# Fitting a minibinder to a helical WXG100 protein

How can a small protein cover a strip of greasy side chains while also accommodating the polar and charged groups around it? That is the problem posed by this largely helical target, a WXG100 family type VII secretion target from an unclassified Candidatus Epulonipiscium, possibly one domain of the full protein.

Target sequence: MDIDKFKICIDQAILISEQIHSLEDRIEQGWEGRSAVALKEVLARQRNQLFDLISDLRTLMNSVECVIDEIAYEEMQALLNQY

Starting binder, 94 residues: SDDDEDDRAKKKKKLERLIDAFEEKALKKLKKQKEEIDEPDGDNEEDWRRAADKFDDKINKINKILKRFAPLVGGFRSGDFFDDFDFDDDFDDD

Predicted structure:
Amino acid sequence: MDIDKFKICIDQAILISEQIHSLEDRIEQGWEGRSAVALKEVLARQRNQLFDLISDLRTLMNSVECVIDEIAYEEMQALLNQY
Amino acid sequence: SDDDEDDRAKKKKKLERLIDAFEEKALKKLKKQKEEIDEPDGDNEEDWRRAADKFDDKINKINKILKRFAPLVGGFRSGDFFDDFDFDDDFDDD
Repeated sequence: MDIDKFKICIDQAILISEQIHSLEDRIEQGWEGRSAVALKEVLARQRNQLFDLISDLRTLMNSVECVIDEIAYEEMQALLNQY
Repeated sequence: SDDDEDDRAKKKKKLERLIDAFEEKALKKLKKQKEEIDEPDGDNEEDWRRAADKFDDKINKINKILKRFAPLVGGFRSGDFFDDFDFDDDFDDD
């Protein structure tokens, strides 16, 4: 069982968040008006959603890791005790 | 006991299915989304708005996929929630 998939997913989400932030900066540097403000607001909302998603992914990864450890502990106890 | 060994084997198989479904449904889509992030070439307002709408749609789809995993966050430590979750049915949506 390989939890590195969750770590990779978290890294991808962080990279996407950084890409969105770069787009926000590029718009601020090169474009003005109501359309630019509206677009930056949409991108900022998406970035905030990604922050929540990253937090949920870390919690999920930790929970999955705990379950893996619990199963391994139970297997070791069963082998030692044969109860 | 033999029953306890069967229960652990079922939990391991379900956990492996969760990890595989997560890779197929969440990780693969995030990698695709990262690769498909397009920057508009000019200052054309329509192109920038269309790009923002595409990002919004894709992020919402990713959030929906990951929210299907959210019930597992509180229940994994007990293990009992794990038996009630049907990963195959929940992860077939796009």

The structures and effects described here are a model's predictions, plausible but untested by experiment. Each mutant carries one change to the binder and is compared with the best design so far.

## 1. D56T

Q: D56, in binder helix 2, only grazes target V42 and Q46. Does D56T make the modelled binder stickier?

A: No, it is predicted to be about equally sticky, and the change is not kept. Threonine rests against target Q46 and hydrogen-bonds to it. Losses elsewhere, including a backbone hydrogen bond to target R26, may offset that gain.

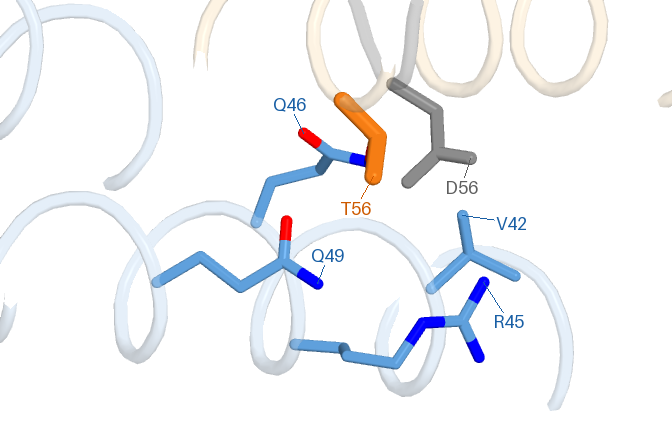
D56T near target V42, R45, Q46 and Q49, with the old side chain gray, the new one orange and target residues blue. Each close-up shows one of several predicted models, with close polar atoms joined by dashes; the description keeps to bonds found in a majority of the models.

## 2. K11L

Q: Consider K11L in helix 1, where the lysine just brushes target I71. Does it raise, lower or preserve predicted binding?

A: It lowers it. The model cannot place this mutant reliably on the target. Leucine might seem a natural partner for isoleucine, and the faint original contact does not explain the loss.

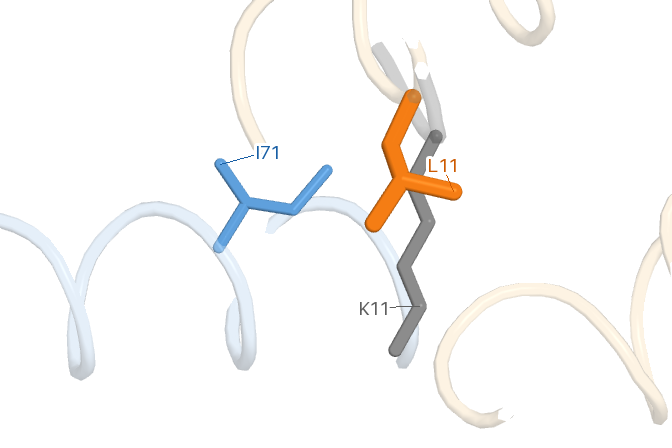
K11L beside target I71.

## 3. L27I

Q: L27, in helix 1, lies against target K5, I8 and C9. Would L27I be expected to raise or lower binding?

A: Lower it, most likely. No dependable bound arrangement emerges. Isoleucine weighs the same as leucine but branches closer to the backbone, which may spoil the fit here.

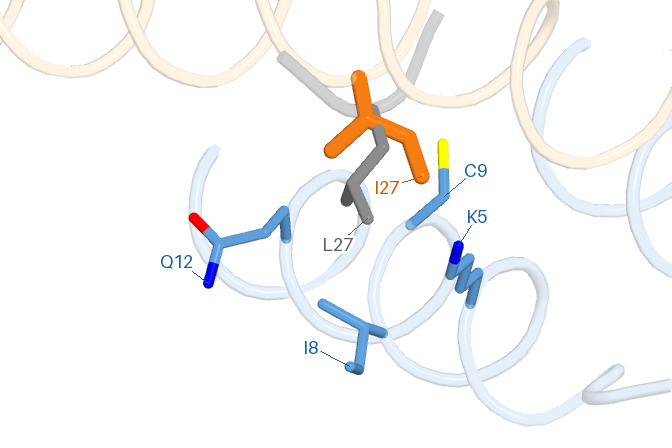
L27I with target K5, I8, C9 and Q12.

## 4. R8K

Q: R8, in helix 1, rests on target E74 and E75. In plain terms, does R8K help or harm predicted binding?

A: It harms it, leaving the binder's placement uncertain. Both side chains are positive, so arginine's longer reach and broad guanidinium group probably matter at this acidic patch.

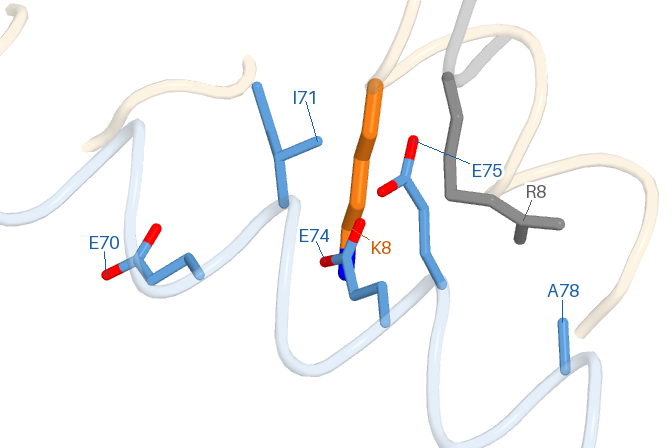
R8K, laid onto the earlier design's pose, with target E70, I71, E74, E75 and A78.

## 5. I19V

Q: I19, in helix 1, contacts target M1, D2 and F6. Does the I19V mutant retain less predicted affinity than the best design so far?

A: Yes, it retains less, and the model finds no convincing complex. Valine is one carbon smaller and may fit this mostly greasy spot less closely.

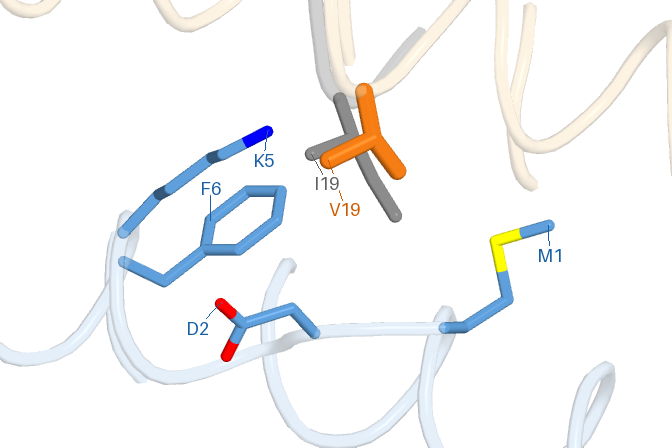
I19V with target M1, D2, K5 and F6.

## 6. I19F

Q: Does I19F, replacing that same isoleucine beside target M1, D2 and F6, make the modelled binder stickier?

A: No, it is predicted to be less sticky, again without a trustworthy placement. Since both a smaller and a larger hydrophobic residue fare worse, the site seems to select for size and shape.

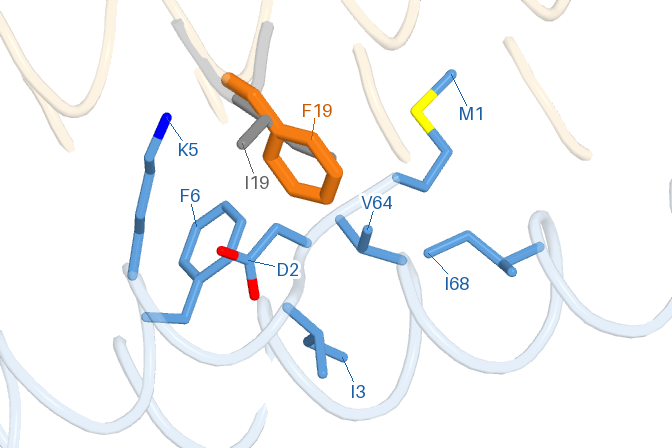
I19F with target M1, D2, I3, K5, F6, V64 and I68.

## 7. E45D

Q: Consider E45D in helix 2, where the glutamate touches target W31 and S35 and hydrogen-bonds to S35. Does it raise, lower or preserve predicted binding?

A: It lowers it. Aspartate keeps the bond to S35 but no longer reaches W31, and binder P40 loses its backbone bond to target R26. New contacts from binder V73 and R77 evidently do not compensate, so glutamate's extra length seems useful.

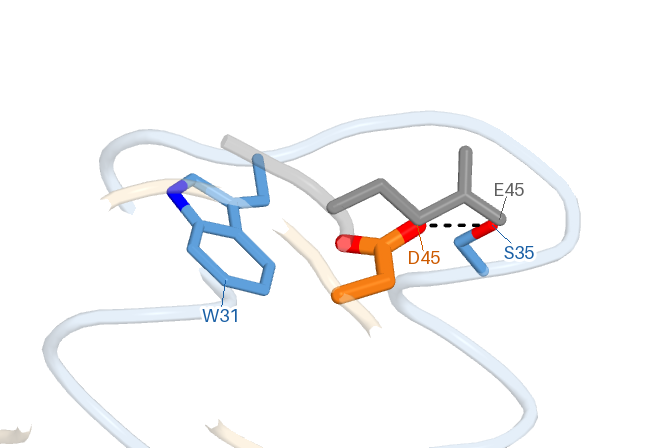
E45D with target W31 and S35.

## 8. P40V

Q: P40, in the loop between the binder's helices, makes a backbone hydrogen bond to target R26. Would P40V be expected to raise or lower binding?

A: Raise it, most likely, and by a large margin. This mutant becomes the best design so far. Valine has no lasting contact with the target, but its neighbors rearrange: binder D43 takes over the salt bridge to target R26 from binder E39, and binder D38 hydrogen-bonds to target Q19. Removing proline's ring probably lets the loop settle into a more suitable shape.

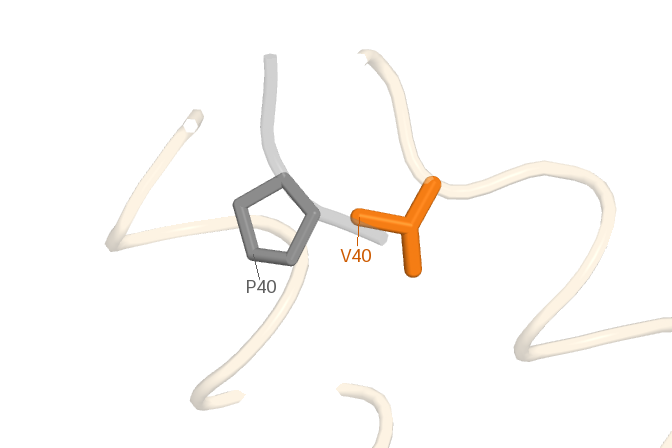
P40V, with the old binder laid onto the new pose and no target residue close enough to draw.

## 9. D88A

Q: D88, in the binder's acidic tail, has no persistent contact with the target. Does D88A help or harm predicted binding, relative to the P40V design?

A: It harms it. Alanine makes no lasting contact either. Far away, binder D43 loses its salt bridge to target R26 while binder D20 gains one to target K5, but nothing local explains the result.

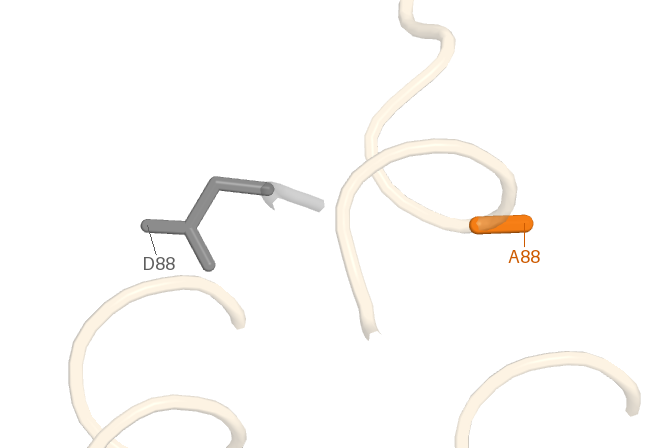
D88A, with the old binder laid onto the new pose and no target residue near enough to show.

## 10. E23Y

Q: E23, in helix 1, lies against target K5 and forms a salt bridge with it. Does the E23Y mutant retain less predicted affinity?

A: No, it retains about the same, and the change is not kept. Tyrosine covers target K5 and I8, while binder D20 now pairs with K5. The added packing and substitute bridge plausibly balance what is lost.

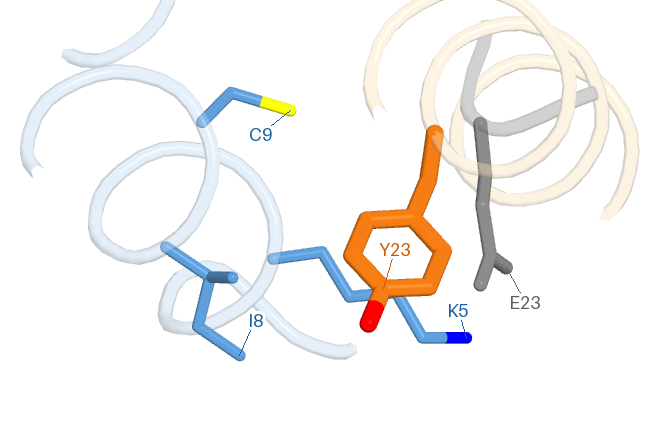
E23Y with target K5, I8 and C9.

## 11. W48Q

Q: W48, in helix 2, now rests on target L23. Does W48Q make the modelled binder stickier?

A: No, it is predicted to be far less sticky. Glutamine touches target W31 and L39 instead, while the binder's D43 bridge to target R26 and D56 bond to target Q46 disappear. A small polar amide is probably a poor substitute for a broad ring among these hydrophobic residues.

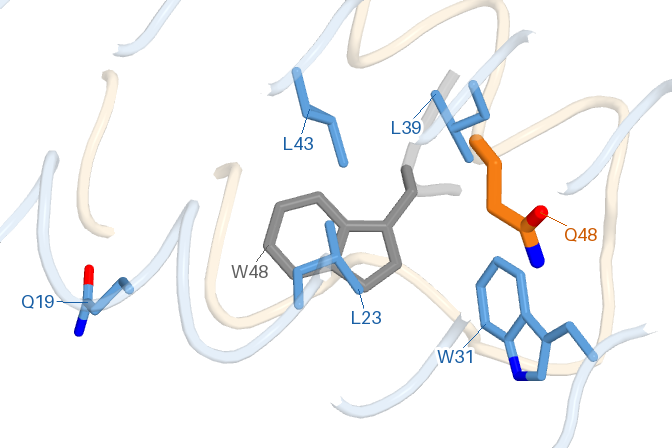
W48Q with target Q19, L23, W31, L39 and L43.

## 12. F55A

Q: Consider F55A in helix 2, where the ring nestles among target I16, I20, Q46 and L50. Does it raise, lower or preserve predicted binding?

A: It lowers it sharply. Alanine only skims Q46, and binder D56 loses its hydrogen bond to that residue. Removing the ring likely leaves a hydrophobic cavity in the middle of the interface.

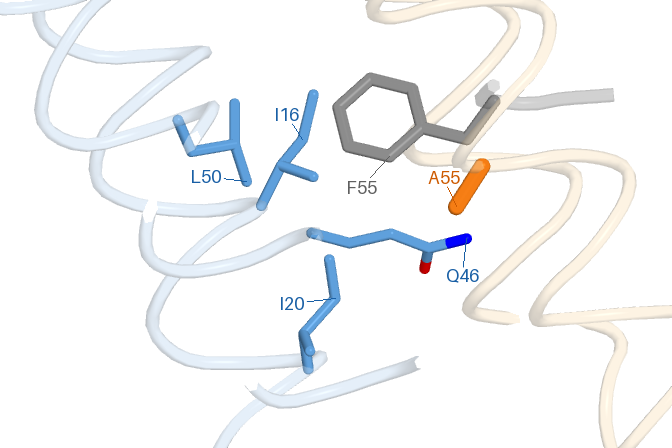
F55A with target I16, I20, Q46 and L50.

## 13. D43L

Q: D43, in the connecting loop, forms a salt bridge with target R26. Would D43L be expected to raise or lower binding?

A: Lower it, most likely. Leucine leans on R26, and binder W48 gains contacts with target W31 and L39, but the charge pair is gone. This arginine appears to prefer an acidic partner.

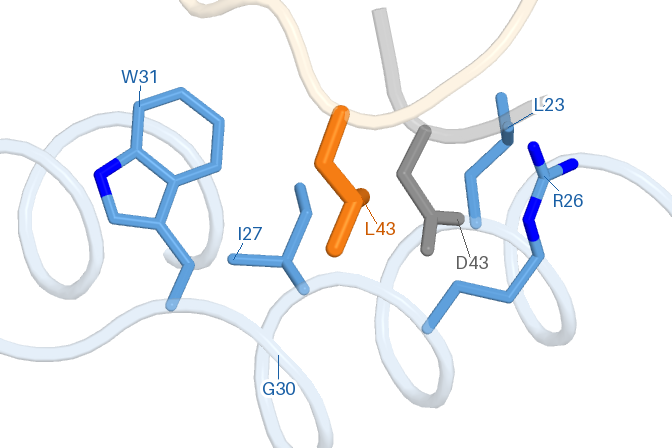
D43L with target L23, R26, I27, G30 and W31.

## 14. K34Y

Q: K34, in helix 1, stretches across target L15, I16 and Q19. Plainly put, does K34Y help or harm predicted binding?

A: It harms it. Tyrosine keeps those contacts and adds a hydrogen bond to Q19 involving the backbone. However, binder D38 loses its bond to target Q19 and binder D43 its bridge to target R26, suggesting that the ring unsettles the nearby polar contacts.

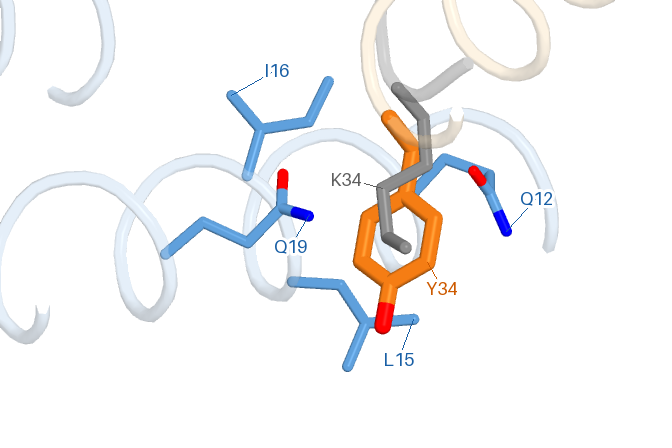
K34Y with target Q12, L15, I16 and Q19.

## 15. I59L

Q: I59, in helix 2, sits against target Q46 and Q49. Does the I59L mutant retain less predicted affinity?

A: No, it holds more, and it becomes the best design so far, with P40V still in place. Leucine touches the same glutamines, so the contacts alone do not explain the gain. Its greater preference for helices, or a subtly better fit, may be responsible.

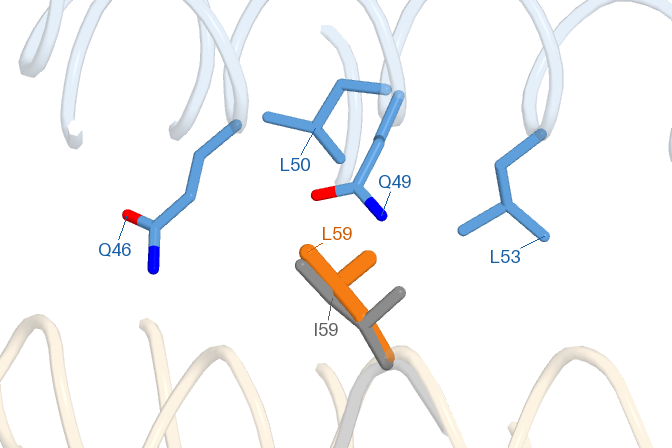
I59L with target Q46, Q49, L50 and L53.

## 16. K12M

Q: K12, in helix 1, lies along target M1 and I71 and forms a salt bridge with target E75. Does K12M make the modelled binder stickier?

A: No, it is predicted to be about equally sticky, and the change is not kept. Methionine preserves the contacts with M1 and I71 but loses the bridge. Extra packing by binder R8, L15 and I19 may make up the difference.

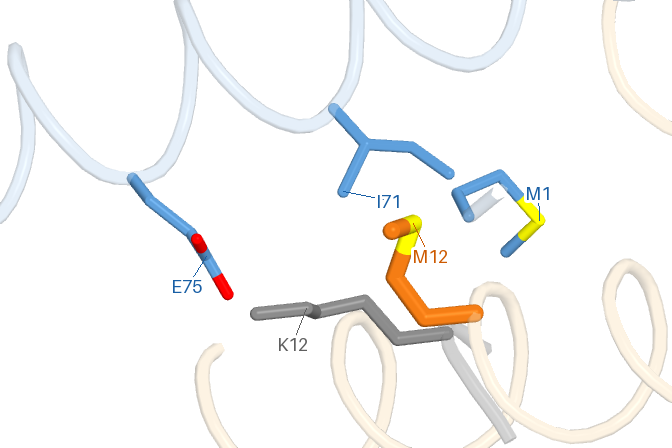
K12M with target M1, I71 and E75.

## What this target wants

The best design overall carries P40V and I59L. It is predicted to bind far better than the starting design, with a confidently modelled interface.

Final binder: SDDDEDDRAKKKKKLERLIDAFEEKALKKLKKQKEEIDEVDGDNEEDWRRAADKFDDKLNKINKILKRFAPLVGGFRSGDFFDDFDFDDDFDDD

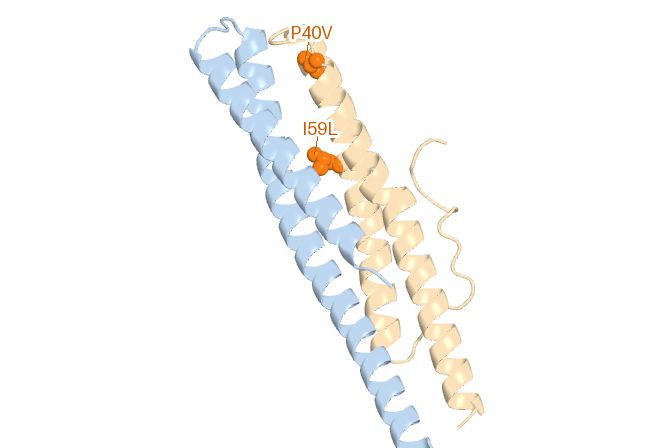
The final complex, with the target pale blue, the binder pale orange and the changed side chains as orange spheres.

The predictions favor large aromatic side chains in binder helix 2: F55 among target I16, I20 and L50, and W48 against target L23. Replacing either brings the steepest computed losses. In helix 1 they favor closely fitted aliphatic residues, with I19 against target F6 and L27 against target I8 and C9. Binder F22, L30, L66 and V73 extend this hydrophobic surface, though none is tested.

Around that core, the predictions favor arginine at binder position 8 for target E74 and E75, an acid at 43 for target R26, and glutamate's length at 45 for target W31 and S35. They also prefer valine to proline at 40 and leucine to isoleucine at 59. Positions 12, 23 and 56 each tolerate the one alternative tried.

The predictions argue against shrinking the aromatic anchors, resizing I19, or trading binder K11, K34, D43 and D88 for the less polar residues tried. Even conservative swaps deserve caution, since R8K, L27I and E45D all weaken modelled binding.